# Reading a minibinder interface, mutation by mutation

The target is a STAS/SEC14 domain-containing protein from Myxococcota, possibly a single domain of it: MSEAGIWFGREGDVFWAYVHGDFTDDAFAGYLAALPAAFAPTDRPSAMFTVAHSPRMPSASHRKALAELAESELGPRLQRHAIVSNSAIAQGVVTALSWLSRKPYEEKIFRTPTDAIAWLQERHPHVGEGLWSRISARVPASSRFEGGR

The starting design is a minibinder of 93 residues: EDKYEERLLKAIKKSPERYKAFTVAFAKAFLQLASDVSEFPHSEKAKEVEKKMEEIMKEFEKAREDNDEDAMFKVLKKVLKLKKEFEKYREKQ

The binder's second and third helices face a largely nonpolar helical stretch of the target that includes A88, I89, G92, V93, A96, L97, W99 and L100. Nearby lie the target's loop residues G21, D22 and S54 through M57. All structures and outcomes here come from computation, and no affinity has been measured.

## F30A

Problem: The binder's F30, in helix 2, rests against the target's G92 and V93. What happens when alanine replaces its ring?

Solution: Predicted affinity is about the same, so we keep the starting design. A30 still touches V93, but the binder shifts: its A27 leaves the target's A96 and L100, its T23 takes them up, and its F26 moves from W99 to G92. This rearrangement may compensate for the missing ring.

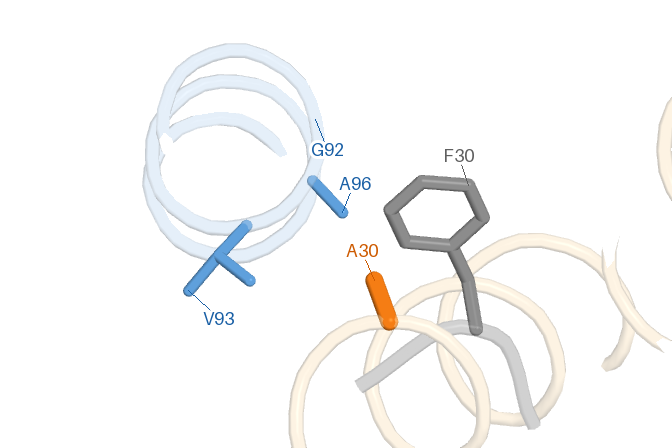
F30A beside target G92, V93 and A96, with the old side chain gray, the new one orange and target residues blue. In every panel, a dashed line is a polar contact in that particular model; the text goes by what most predictions agree on, which may be fewer bonds.

## E50R

Problem: In helix 3, the binder's E50 lies against target I89. Does reversing its charge matter?

Solution: The swap is expected neither to help nor to hurt. R50 still meets I89, which the binder's E54 now touches too. The contact probably uses the side chain's hydrocarbon stem, which glutamate and arginine both have.

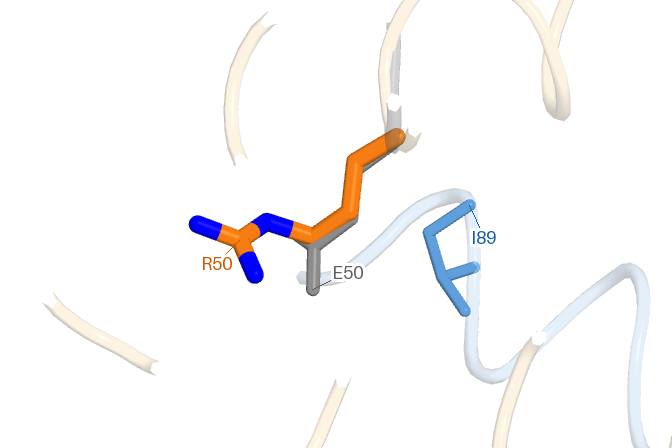
E50R beside target I89.

## V24Y, L31N and A34S

Problem: Along binder helix 2, V24 touches target L100, L31 covers V93, A96 and L97, and A34 grazes I89 and V93. How do three more polar side chains fare?

Solution: Predicted affinity decreases. Y24 keeps L100 and S34 remains marginal, but N31 retains only L97, and the binder's K28 loses L100. A polar amide on a greasy patch is a plausible cause, although the mutations are not tested separately.

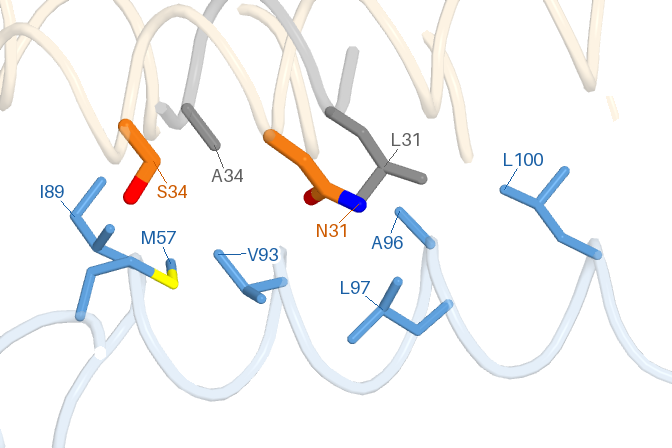
L31N and A34S with target M57, I89, V93, A96, L97 and L100.

## V24Y, A27M and R64M

Problem: The binder's V24 touches target L100, its A27 sits among A96, W99 and L100, and its R64 leans on W99. What do tyrosine and two methionines do here?

Solution: Together they are expected to hurt badly. The binder can no longer be placed reliably, so there are no new contacts to interpret. Methionine may overfill the space at position 27, but the other mutations could also contribute.

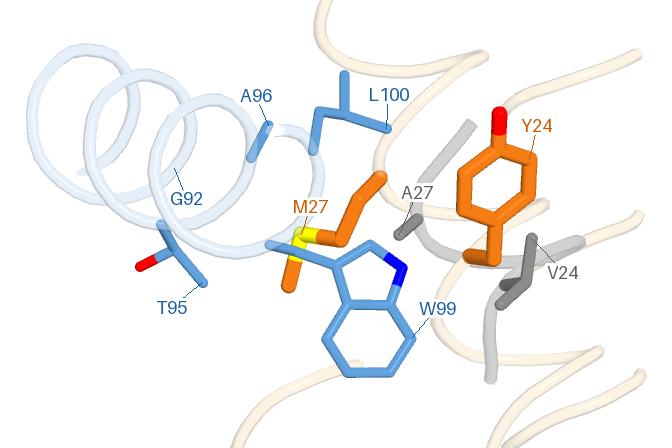
A27M and V24Y with target G92, T95, A96, W99 and L100.

## P41R

Problem: P41, in the binder's loop between helices 2 and 3, has no lasting contact with the target. What would arginine do?

Solution: Predicted affinity increases, and this candidate becomes the best design so far. R41 forms a salt bridge with target D22, hydrogen-bonds to the backbone of S54 and lies against R56. The binder's H42 also gains a hydrogen bond to D22. Arginine's reach and positive charge apparently add a polar anchor beside the nonpolar interface.

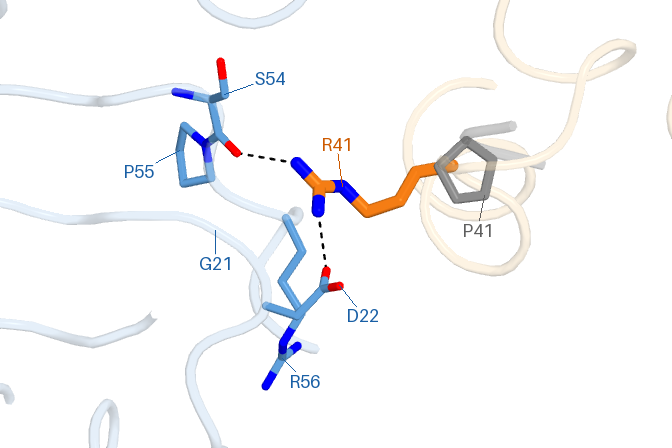
P41R with target G21, D22, S54, P55 and R56.

## V24K, K28R and S38D

Problem: We now build on P41R. The binder's V24 and K28 touch target L100, and its S38 hydrogen-bonds to the backbone of target M57. What follows from these three charged replacements?

Solution: Predicted affinity holds steady, and the mutations are not kept. K24 and R28 both reach L100, presumably through their nonpolar stems. D38 preserves the backbone hydrogen bond and rests against target R56 and M57, so the original contacts largely survive.

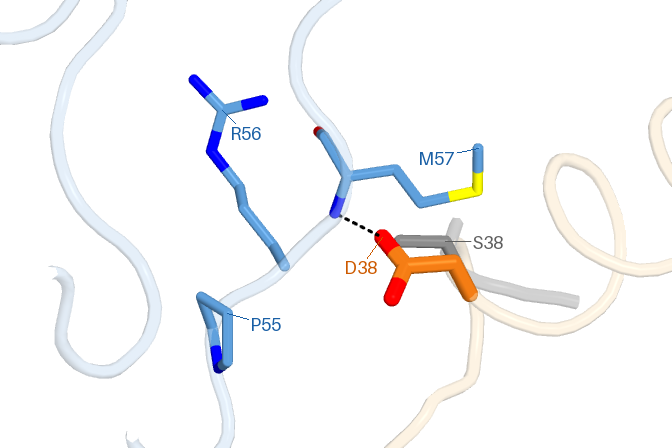
S38D with target P55, R56 and M57.

## S38Q, E50P and E54S

Problem: The binder's S38 bonds to the backbone of target M57, while its E50 and E54 touch I89 and A88 respectively. How does this combination compare?

Solution: Predicted affinity decreases sharply. Q38 touches target M57 without the hydrogen bond, and P50 and S54 only brush their partners. Proline, which lacks a backbone amide hydrogen, may also disturb helix 3. We cannot apportion the loss among them.

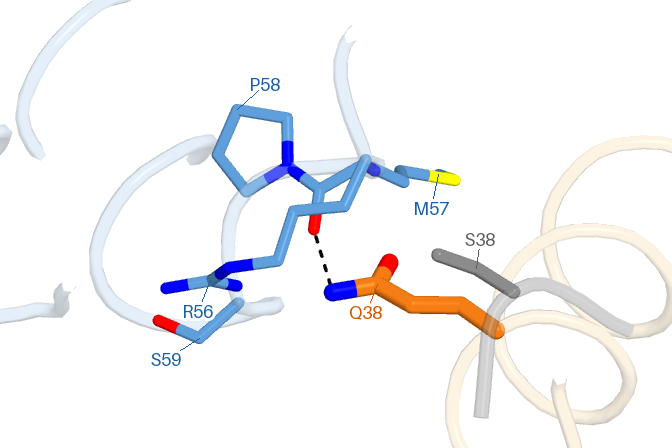
S38Q with target R56, M57, P58 and S59.

## A34R

Problem: In the best design so far, the binder's A34 nestles against target M57. What if it becomes arginine?

Solution: This mutation is expected to hurt greatly. The binder adopts a different pose, in which R34 finds no consistent partner. The likely explanation is that a long, charged side chain cannot fit where alanine sits.

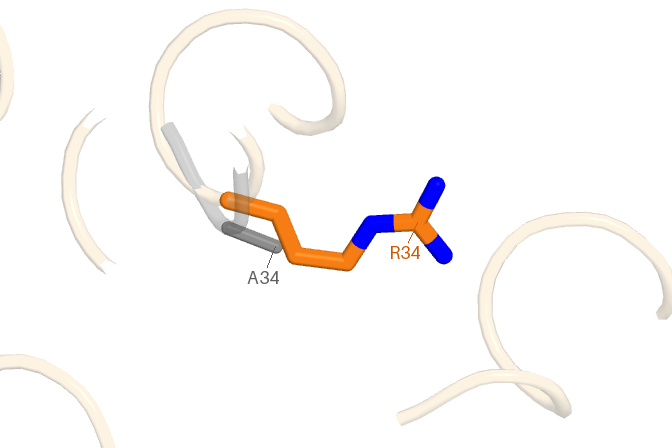
A34R, with the old binder laid onto the new pose and no target residue near enough to draw.

## A27I, S38A and E54K

Problem: The binder's A27 contacts target A96, W99 and L100, its S38 bonds to the backbone of target M57, and its E54 touches A88. What do isoleucine, alanine and lysine bring?

Solution: The result is a large decrease in predicted affinity. I27 keeps alanine's partners, but the binder's K28 loses L100 and its L31 loses A96 and L97, as though added bulk props the helix away. A38 cannot make the side-chain hydrogen bond, and K54 hardly reaches A88. Any of these could contribute.

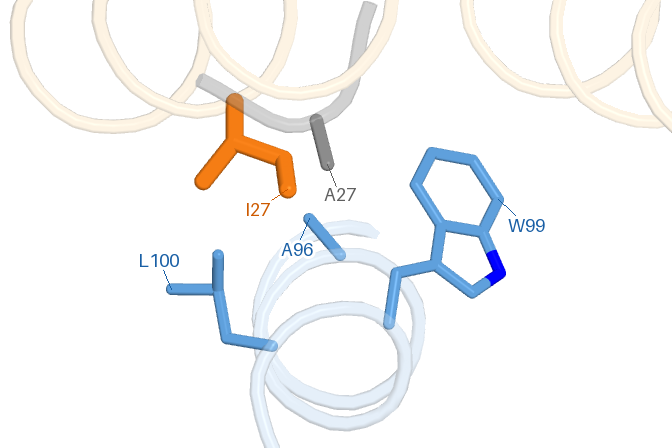
A27I with target A96, W99 and L100.

## E50M

Problem: The binder's E50 is a charged residue against the nonpolar target I89. Does methionine make a difference?

Solution: Predicted affinity is essentially unchanged. M50 touches I89 as glutamate does, suggesting that this contact gains little from the removal of charge.

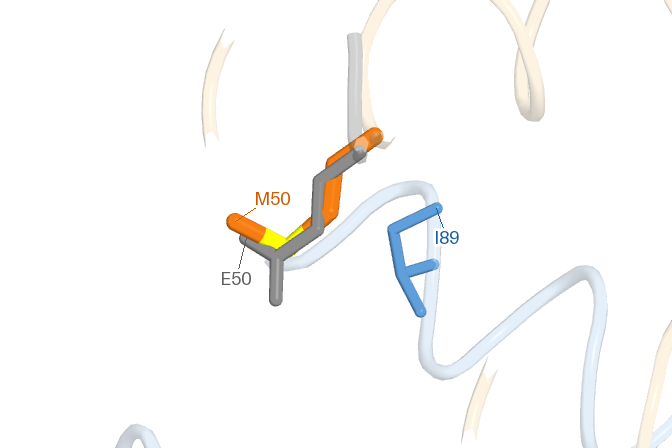
E50M beside target I89.

## E54D

Problem: The binder's E54 rests on target A88. What happens if it keeps its charge but becomes one carbon shorter?

Solution: No real change in affinity is predicted. D54 still reaches A88, so glutamate's extra length seems unnecessary.

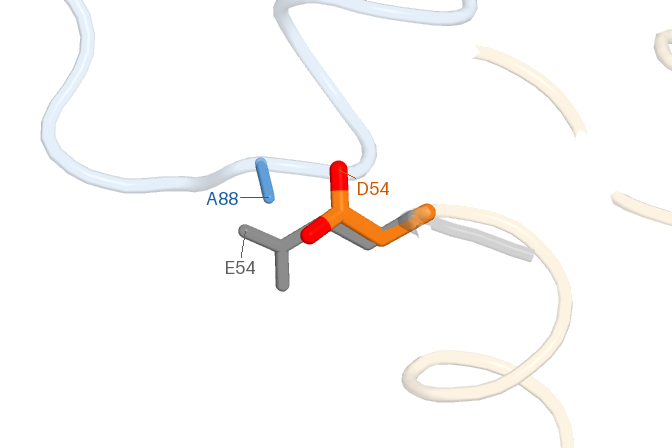
E54D beside target A88.

## E50L

Problem: Would branched, nonpolar leucine in place of the binder's E50 change how it fares against target I89?

Solution: Again, predicted affinity stays level. L50 meets I89, as does the binder's E54. With glutamate, arginine, methionine and leucine all comparable, position 50 looks like a tolerant edge of the interface.

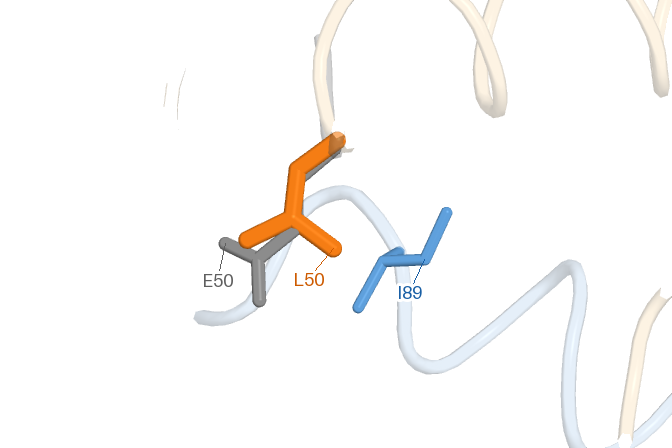
E50L beside target I89.

## R18K

Problem: The binder's R18, in helix 2, makes no persistent contact with the target. What follows if lysine supplies its positive charge?

Solution: Predicted affinity decreases steeply, and the complex has no dependable modelled arrangement. The interface contacts do not explain this. R18 might support the binder's own fold, but that is conjecture.

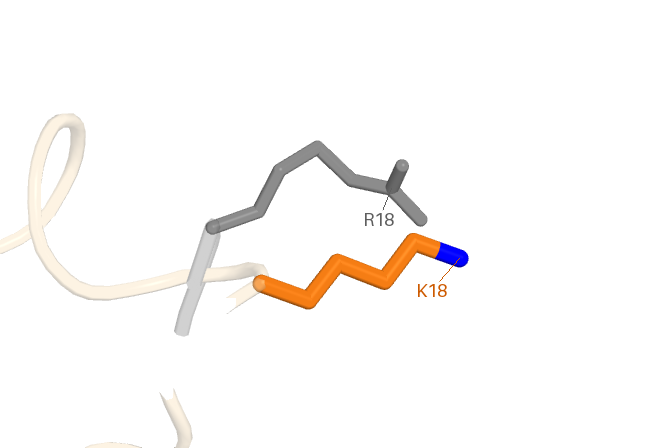
R18K, with the variant laid onto the earlier design's pose and no target residue near enough to draw.

## L31W, A34P and F60L

Problem: The binder's L31 covers target V93, A96 and L97, its A34 meets target M57, and its F60 lies against W99. How do these nonpolar exchanges fare?

Solution: They are expected to hurt severely, and the binder's placement becomes uncertain. Tryptophan may crowd the interface, proline may kink helix 2, and leucine removes an aromatic partner for W99. This candidate cannot distinguish those possibilities.

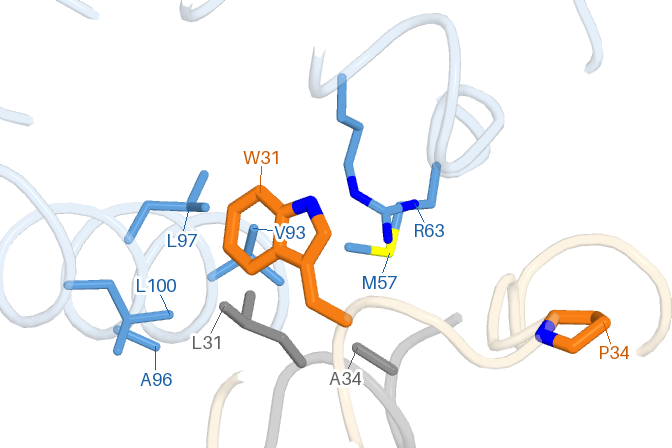
L31W and A34P, laid onto the earlier design's pose, with target M57, R63, V93, A96, L97 and L100.

## F30Y, L31I and S35A

Problem: The binder's F30 touches target G92 and V93, its L31 covers V93, A96 and L97, and its S35 grazes target M57 and R63. What comes of changing all three?

Solution: The set is expected to help, and it joins P41R in the best design so far. Y30 keeps G92 and V93, I31 keeps A96 and L97 but gives up V93, and A35 remains marginal. The binder's A27 also loses W99, so the contacts do not readily explain the gain. A subtler fit or alanine's preference for helices may matter, but no single mutation can take the credit.

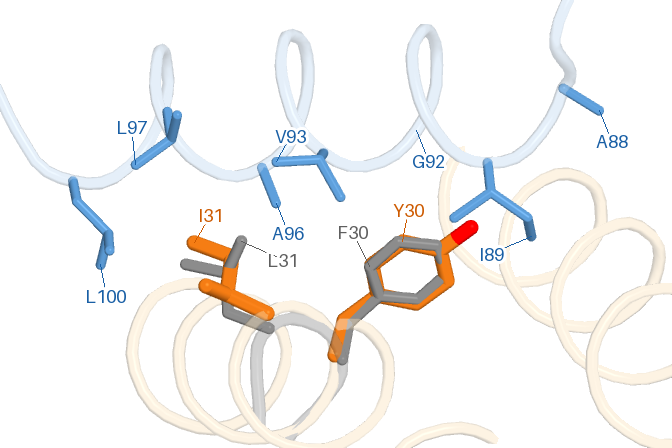
L31I and F30Y with target A88, I89, G92, V93, A96, L97 and L100.

## S38Q

Problem: In this updated design, the binder's S38 both rests against target M57 and hydrogen-bonds to its backbone. What does glutamine do on its own?

Solution: Predicted affinity decreases, so serine stays. Q38 keeps the hydrogen bond but loses the close packing, while the binder's own M57 gains contact with target T95. Since glutamine also appears in an earlier unfavorable combination, and aspartate in a neutral one, a short hydrogen-bonding side chain may fit best.

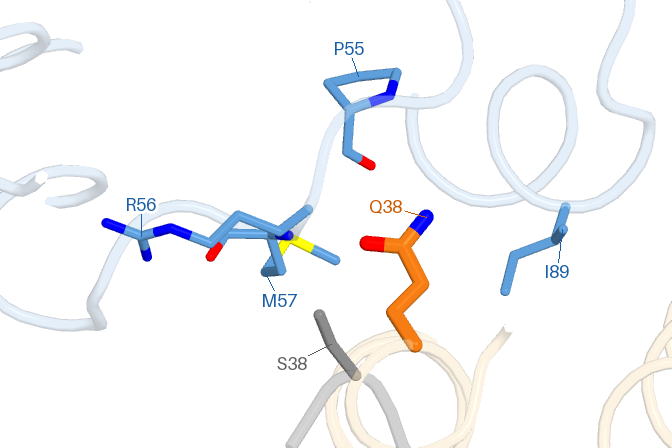
S38Q with target P55, R56, M57 and I89.

## What the target wants

The best design overall carries F30Y, L31I, S35A and P41R: EDKYEERLLKAIKKSPERYKAFTVAFAKAYIQLAADVSEFRHSEKAKEVEKKMEEIMKEFEKAREDNDEDAMFKVLKKVLKLKKEFEKYREKQ

Its interface is modelled with confidence, and its predicted affinity is far higher than the starting design's.

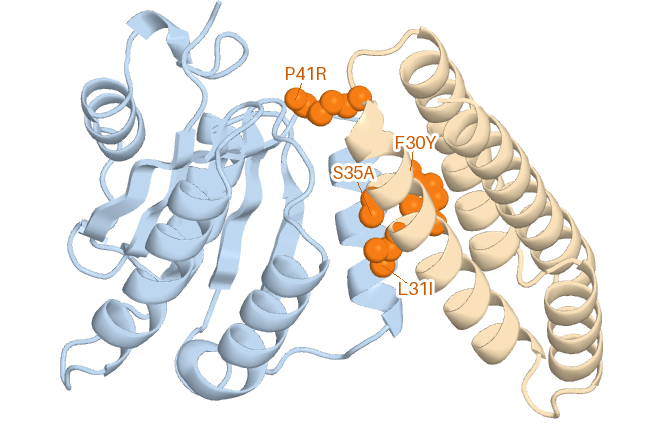
The final complex, with the target pale blue, the binder pale orange and side chains that differ from the start as orange spheres.

The predictions favor a close nonpolar fit along the target's G92 to L100. Binder Y30 and I31 cover G92, V93, A96 and L97, while V24, A27 and K28 meet L100. The target's W99 is surrounded by binder T23, F26, M57, F60, E61 and R64, most of which are untested.

Beside that patch, the predictions favor arginine at binder position 41, reaching target D22 and the S54 backbone, and a short hydrogen-bonding residue at 38 for the backbone of target M57. Binder position 50 accepts varied long side chains, and 54 accepts either acidic residue.

The predictions argue for keeping binder positions 27 and 34 small, position 31 aliphatic and R18 intact, and for avoiding glutamine at 38 and new prolines within the helices. The warnings about positions 27 and 31 and about proline are less certain, because they rest on combined mutations.